A binder for this site on a bacterial DUF4262 domain-containing protein faced a mixed chemical problem. A strand offered backbone hydrogen bonds, while the neighbouring helices and loops presented nonpolar and aromatic surfaces interspersed with charged side chains. Covering those surfaces meant accommodating the polar groups among them.

Target sequence: MNESEKKIIKNIEEYGCHVTSVFDPEEKDPDFTYSIGIHKVESQPELIILGLRHELSSWIVNEYNRRIKEGERFVPGEYYEGFIEGFQITFQEVADKYKEEFMLSCNWLYGSINYPVMQLIFPSVKGVWPWEKEASEGFKKLQPSFQEKVAW

Starting minibinder, 63 residues: MEIIDFDFALWDYLMSGLSEEQRREAMRLLFEENEEYPPNPGSPEDWNRILAEVVEEVREKYR

Predicted structure:
Amino acid sequence: MNESEKKIIKNIEEYGCHVTSVFDPEEKDPDFTYSIGIHKVESQPELIILGLRHELSSWIVNEYNRRIKEGERFVPGEYYEGFIEGFQITFQEVADKYKEEFMLSCNWLYGSINYPVMQLIFPSVKGVWPWEKEASEGFKKLQPSFQEKVAW
Amino acid sequence: MEIIDFDFALWDYLMSGLSEEQRREAMRLLFEENEEYPPNPGSPEDWNRILAEVVEEVREKYR
């Protein structure tokens, strides 16, 4: 097991998950943050967040995991408060092809892509959702949809 | 592709001494700043600096 894999295992044991952010300086792929180990520990979906900075995304992943540990369960398409003060967020399921392409540490941990994943969807600071016609193209590109046959 | 792992120990240190209200306010400020700056600016040192600035702003506001 290499150093990165050892770190993941240690964090799962000590904190209940590992959290990783990935970004592309060439801006070919979206920037994203995802959890590794929530499904292993809690039998609940892993979380991926596109388009939020590392610090904020990581806070949200940890808040998601904390609420799950306290017994909360999240349903795709429903709206939730308390992740970003003053704003709602929602979740959608993540299609297998995006797990295969992007969630490499989860694919290593589980030995397959057969684990559930939620994508967190957030509105703009003006309260505009990415599927709404008022959403700018830049805002839509910030968080592309990872659901089957859905685009904004 | 660049990869940055979340540092749980550093995070716990930076958030120590903040009330829950202060922590939520810091995250709201980071969310609002997300539209001003690219999501993952530069280096881990830049990320830590930005976080520390937001935390200090919140501490000053709620003194």

The binder began by pairing its short N-terminal strand with target Val19 to Phe23. Its helices met target Trp59 and placed binder Phe31 in a hydrophobic pocket. All structures and outcomes here came from computed predictions of the interface, not from measurements. Substitutions were always made in the binder, and each design was compared with its parent, the best design up to that point.

## Design 1

Asp12 to Phe was predicted to destabilize the complex severely. The aspartate had only grazed target Tyr15. An aromatic neighbour for a tyrosine is chemically plausible, but the variant could not be placed reliably on the target, and so marginal a contact did not explain the loss.

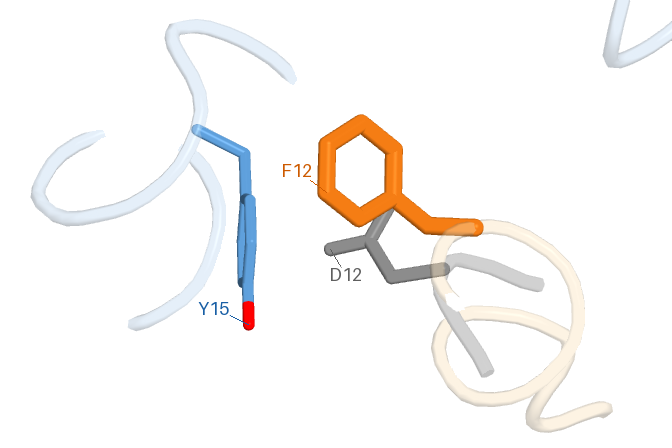
Asp12 to Phe overlaid on the parent's pose near target Tyr15, with the old side chain gray, the new one orange and target residues blue. The close-ups each come from a single predicted structure, whose polar contacts are dashed; the text counts only contacts that most of the models share.

## Design 2

With Ile4 to Arg, Ala9 to Met, Asp12 to Trp and Arg24 to His, the modelled interface deteriorated sharply, leaving no dependable binding mode. Binder Ile4 had rested against target Phe23 and His54, and Arg24 had formed a salt bridge with target Glu85. Ala9 and Asp12 had merely brushed target Tyr15. Charging a nonpolar contact or shortening the salt-bridging side chain could each have been costly.

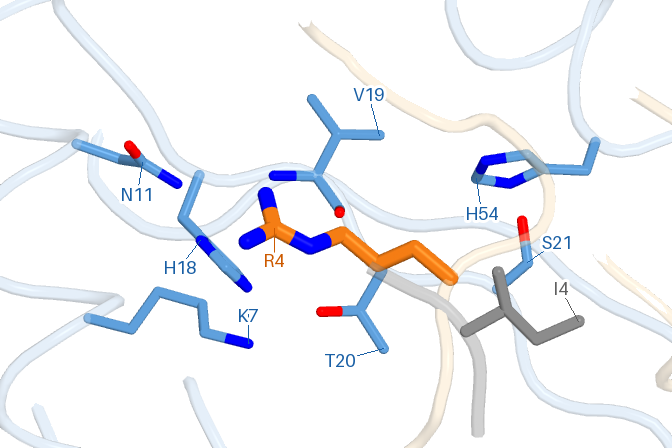
Ile4 to Arg overlaid on the parent's pose, with target His18 to Ser21 and His54.

## Design 3

Met1 to Leu, Ile4 to Thr, Asp5 to Tyr and Trp11 to Ser were together expected to hurt greatly. Binder Met1 had touched target Val22 and Asp24, Asp5 had hydrogen-bonded to target His18 and Thr20, and Trp11 had leaned on target Trp59. No trustworthy pose emerged, perhaps because the strand was altered while an aromatic contact was removed.

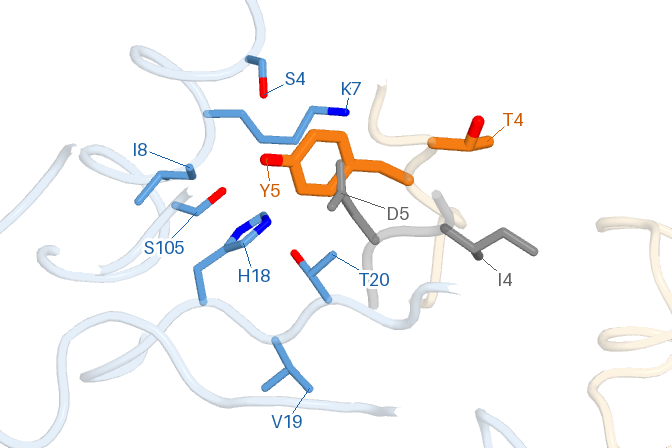
Asp5 to Tyr and Ile4 to Thr overlaid on the parent's pose, near target Lys7, His18, Val19 and Thr20.

## Design 4

The combination of Ile4 to Val, Phe8 to Ile, Ala9 to Ser and Leu51 to Tyr was predicted to destabilize the complex. Valine preserved the isoleucine's contacts, and tyrosine added hydrogen bonds to target Arg53 and Glu55. However, neither Ile8 nor Ser9 held on to the target, whereas Phe8 had lain against target Asn11, Tyr15 and Cys17. Binder Phe6 also lost its backbone hydrogen bond to target Val19, so the strand pairing may have frayed.

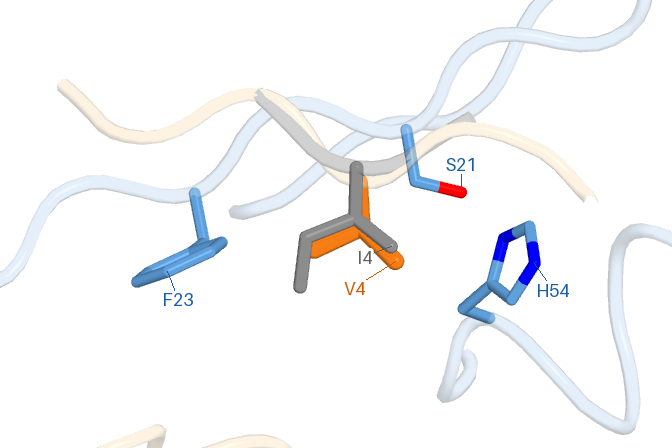
Ile4 to Val beside target Ser21, Phe23 and His54.

## Design 5

Gly42 to Thr left the modelled interface about as good as before. Neither residue made lasting contact with the target from this loop. Some peripheral contacts slipped, including binder Glu35 with target Val125, and the starting design remained the parent.

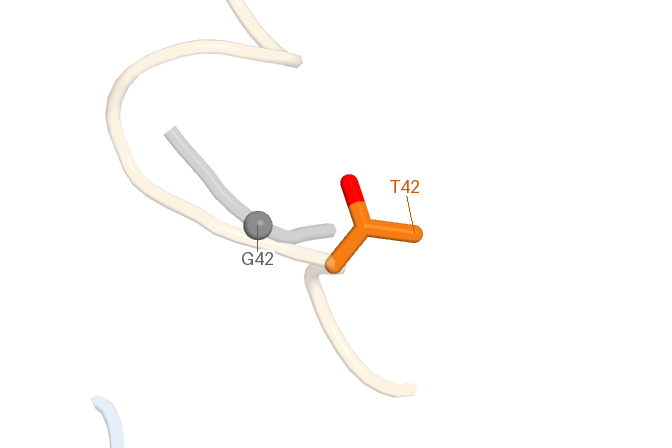
Gly42 to Thr, with no target residue close enough to draw.

## Design 6

Glu2 to Ser was expected to hurt badly. The glutamate had made a backbone hydrogen bond with target Phe23 and lain against target Pro25. Serine can make the same backbone bond, yet the variant found no convincing pose. The longer side chain may have helped seat the end of the strand.

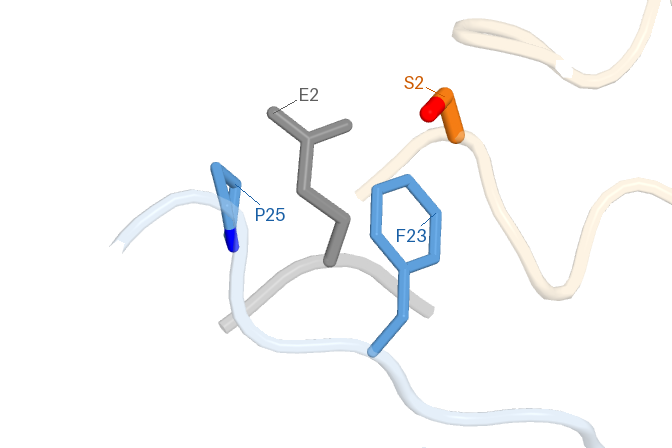
Glu2 to Ser overlaid on the parent's pose, beside target Phe23 and Pro25.

## Design 7

After Phe31 to Trp, the modelled interface deteriorated. Both rings reached the pocket of target Leu52, Leu56, Ile84, Phe87, Phe122 and Val125. With tryptophan, however, binder Asn34 lost its hydrogen bonds to the backbone of target Gly51 and Arg53, and binder Arg24 lost its salt bridge to target Glu85. The larger ring probably displaced its helix, at a cost that new contacts elsewhere did not repay.

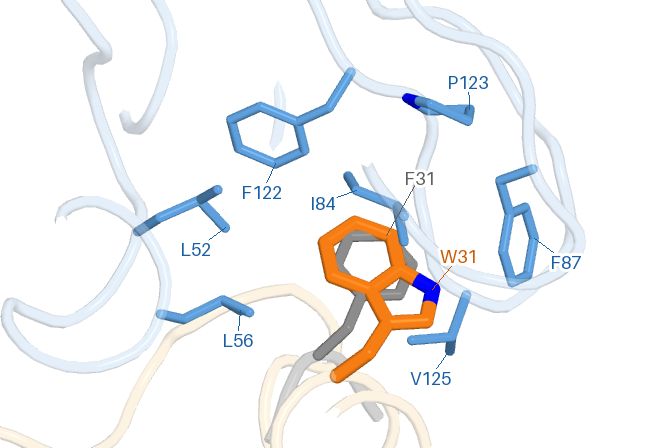
Phe31 to Trp among target Leu52, Leu56, Ile84, Phe87, Phe122 and Val125.

## Design 8

Phe6 to Met, Trp47 to Ala, Ile50 to Val and Leu51 to Gln were together predicted to stabilize the complex. Methionine kept the backbone bond to target Val19 and traded contact with target His54 for Asn62, while binder Phe8 gained target His18 and Val19. Ala47 gave up the tryptophan's contacts with target Phe23 and His54, and Val50 met target Glu55 instead of Arg53. Gln51 stayed against target Glu55 and added a hydrogen bond to target Trp59, whose indole NH suits an amide partner.

Less bulk may have let the binder settle more closely, although no single substitution could be credited. All four were carried forward in the new parent.

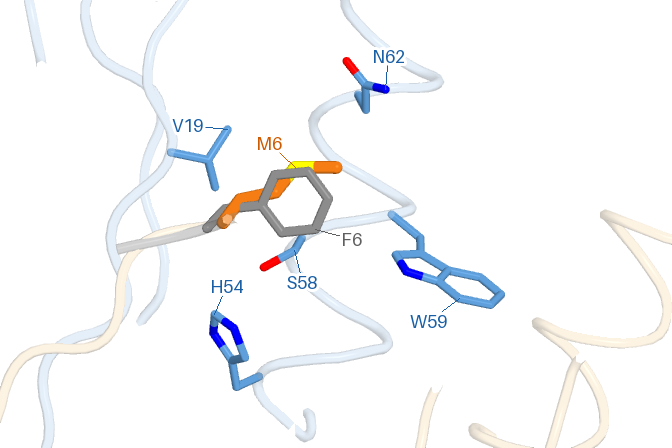
Phe6 to Met with target Val19, His54, Ser58, Trp59 and Asn62.

## Design 9

A large deterioration of the modelled interface followed Arg28 to Tyr, Phe31 to Val, Pro38 to Ile and Pro41 to Val. Binder Arg28 had touched target Glu85, Pro38 had skimmed target Arg53, and Pro41 had sat against target Phe23 and His54. The variant's placement was uncertain. Valine may have underfilled the hydrophobic pocket, and removing the prolines may have loosened the loop.

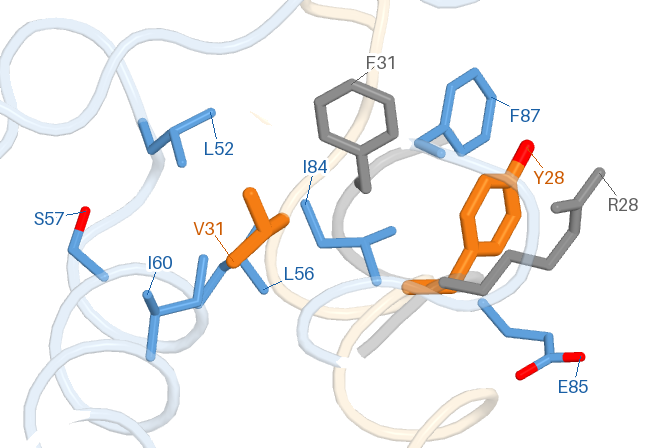
Phe31 to Val and Arg28 to Tyr overlaid on the parent's pose, near target Leu52, Leu56, Ile84, Glu85 and Phe87.

## Design 10

Glu35 to Gln was expected to hurt. The glutamate had been at the edge of target Phe139, whereas the neutral amide lay against target Val125. Binder Asn34 and Tyr37 lost contact with target Arg53, and binder Pro39 with target Phe23. The loop seemed to have shifted, though similar gains and losses elsewhere in the interface make that only a tentative explanation.

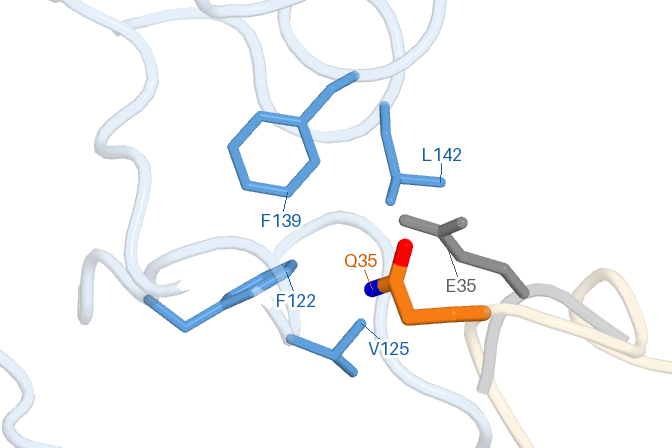
Glu35 to Gln near target Phe122, Val125, Phe139 and Leu142.

## Design 11

Gly42 to Thr, now tried on design 8, improved the modelled interface. Position 42 again stayed clear of the target. Binder Glu36 gained a hydrogen bond to target Ser136, and binder Leu30 and Pro38 gained contact with target Arg53. The loop contacts lost in design 10 disappeared here too, so their loss alone could not predict the outcome.

Threonine restricts the backbone more than glycine and may have favored a useful loop shape. Since it made no difference in design 5, its benefit apparently depended on the substitutions from design 8. This design became the parent.

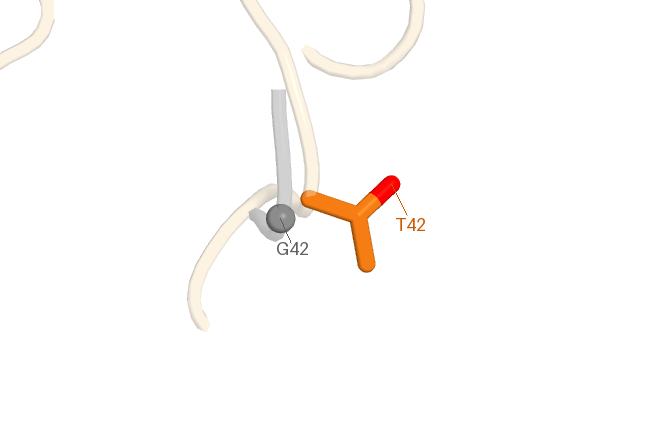
Gly42 to Thr, with no target residue within drawing range.

## Design 12

Arg23 to Lys, Leu30 to Glu, Phe31 to Thr and Glu36 to Phe were predicted to destabilize the complex greatly, and no credible pose was found. Binder Arg23 had paired with target Glu63, and Glu36 had bonded to target Ser136. Leu30 had covered target Leu56 and Trp59, beside target Glu55. An acid there and a small polar residue in the Phe31 pocket probably suited this greasy surface poorly.

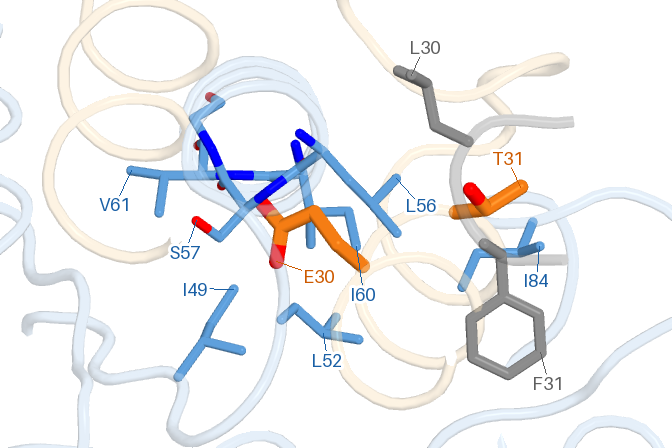
Phe31 to Thr and Leu30 to Glu overlaid on the parent's pose, near target Leu52, Leu56, Ile60 and Ile84.

## Design 13

The modelled interface deteriorated steeply with Ile3 to Val, Ile4 to Tyr, Ala47 to Gly and Val55 to Asn. Binder Ile3 had made only glancing contact, but Ile4 had met target Phe23 and His54, Ala47 target Glu55, and Val55 target Trp59. The binding mode became unclear. Tyrosine may have crowded the strand, while glycine and asparagine could have weakened the last helix.

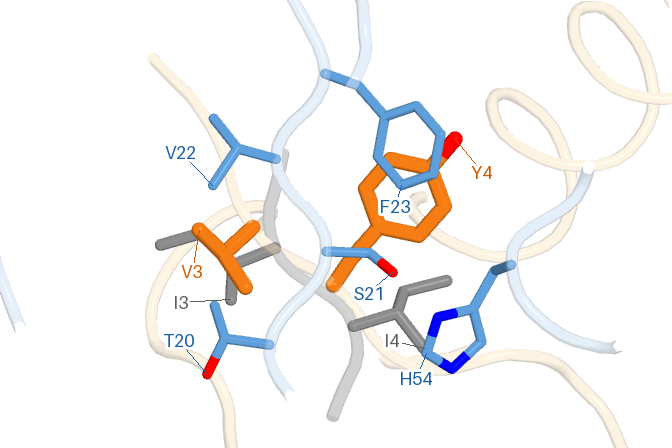
Ile4 to Tyr and Ile3 to Val near target Thr20 to Phe23 and His54.

## Design 14

Glu2 to Lys was predicted to destabilize the complex. Lysine retained both the backbone hydrogen bond and the packing with target Phe23, while the distant salt bridge between binder Arg23 and target Glu63 vanished. The local contacts did not explain the result.

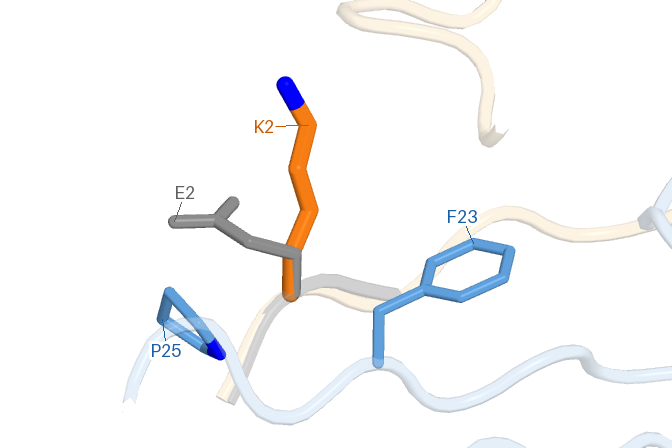
Glu2 to Lys beside target Phe23 and Pro25.

## Design 15

Glu2 to Val, Met27 to Ile, Glu36 to Asp and Ala47 to Trp were expected to hurt substantially. Valine kept the strand pairing, and tryptophan regained target His54. Methionine had reached target Leu56, Trp59, Ile60 and Phe83, but the shorter, branched isoleucine met only Trp59 and Ile84. Asp36 no longer reached target Ser136 or Phe139, and salt bridges to target Glu63 and Arg66 broke. Reduced side-chain reach was one plausible cause.

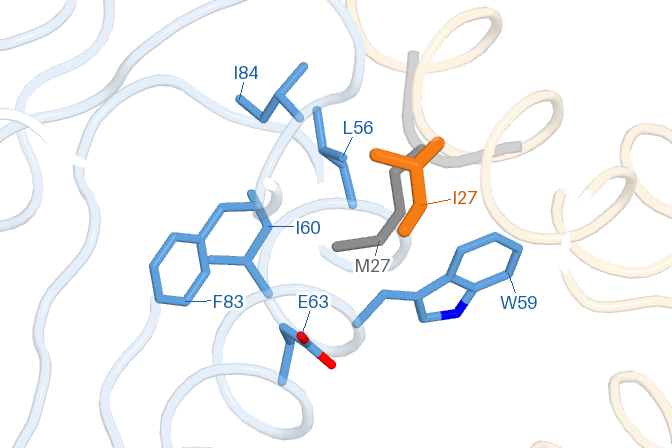
Met27 to Ile with target Leu56, Trp59, Ile60, Phe83 and Ile84.

## Design 16

Glu20 to Gln, Leu30 to Tyr, Glu35 to Asp and Asn40 to Gly brought a large predicted destabilization, with no well-defined pose. Binder Glu20 had formed a salt bridge with target Arg66, and Asn40 a hydrogen bond with target Asp31, while Glu35 had hardly reached target Leu142. Besides these polar losses, tyrosine may have fitted poorly in the space Leu30 had filled.

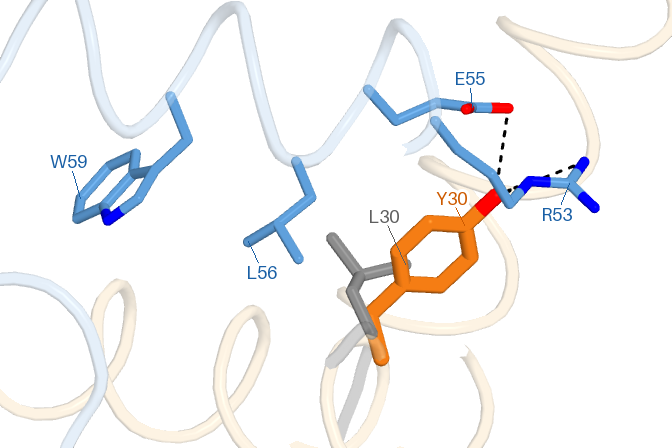
Leu30 to Tyr overlaid on the parent's pose, with target Arg53, Glu55, Leu56 and Trp59.

## Design 17

Glu2 to Gln, Phe8 to His, Glu20 to Arg and Met27 to Leu made the modelled interface deteriorate markedly. Glutamine preserved the contacts with target Phe23. Histidine bonded to the backbone of target Cys17 but lost target His18, Val19 and Asn62, and leucine lost target Ile60 and Phe83. Arg20 replaced the salt bridge to target Arg66 with a like-charge encounter. Repulsion and thinner packing probably both contributed.

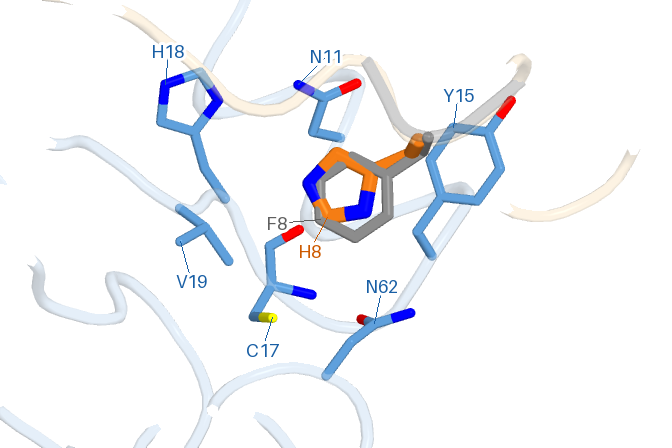
Phe8 to His with target Asn11, Tyr15, Cys17, His18, Val19 and Asn62.

## What the predictions favored

Design 11 was the best overall, with a confidently modelled interface that was greatly improved over the start. It carried Phe6 to Met, Gly42 to Thr, Trp47 to Ala, Ile50 to Val and Leu51 to Gln.

Final sequence: MEIIDMDFALWDYLMSGLSEEQRREAMRLLFEENEEYPPNPTSPEDANRVQAEVVEEVREKYR

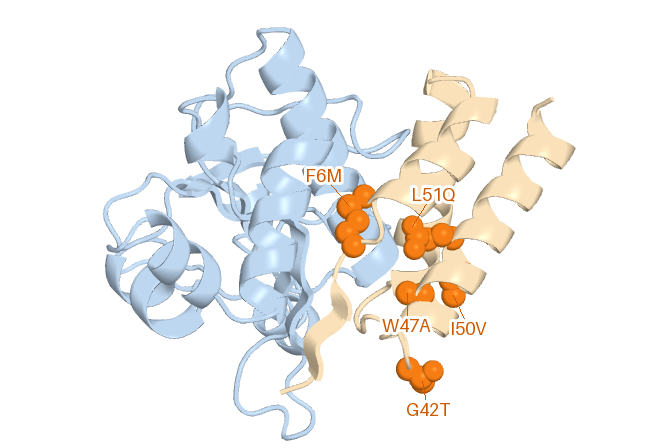
The final complex, with the target pale blue, the binder pale orange and side chains that differ from the start as orange spheres.

The predictions favored backbone pairing from binder positions 2, 4 and 6 to target Phe23, Ser21 and Val19, with glutamate at 2, an aliphatic side chain at 4, Asp5 bonding to target His18 and Thr20, and the broad ring of Phe8 alongside. The hydrophobic pocket preferred phenylalanine to tryptophan at binder position 31. Around target Leu56 and Trp59, the best model used binder Trp11, Leu30 and the long, flexible Met27, with Gln51 supplying a hydrogen bond.

At the rim, the favored arrangement paired binder Glu20, Arg23, Arg24 and Glu33 with target Arg66, Glu63, Glu85 and Arg53, respectively. Smaller residues at binder positions 47 and 50 and methionine at 6 were favored as a group with Gln51, and Thr42 only in their company.

Single substitutions argued against Ser or Lys at binder position 2, Phe at 12, Trp at 31 and Gln at 35. Combined substitutions suggested, less firmly, avoiding small or polar residues at 31, shorter side chains at 27 and 36, and a positive charge facing target Arg66.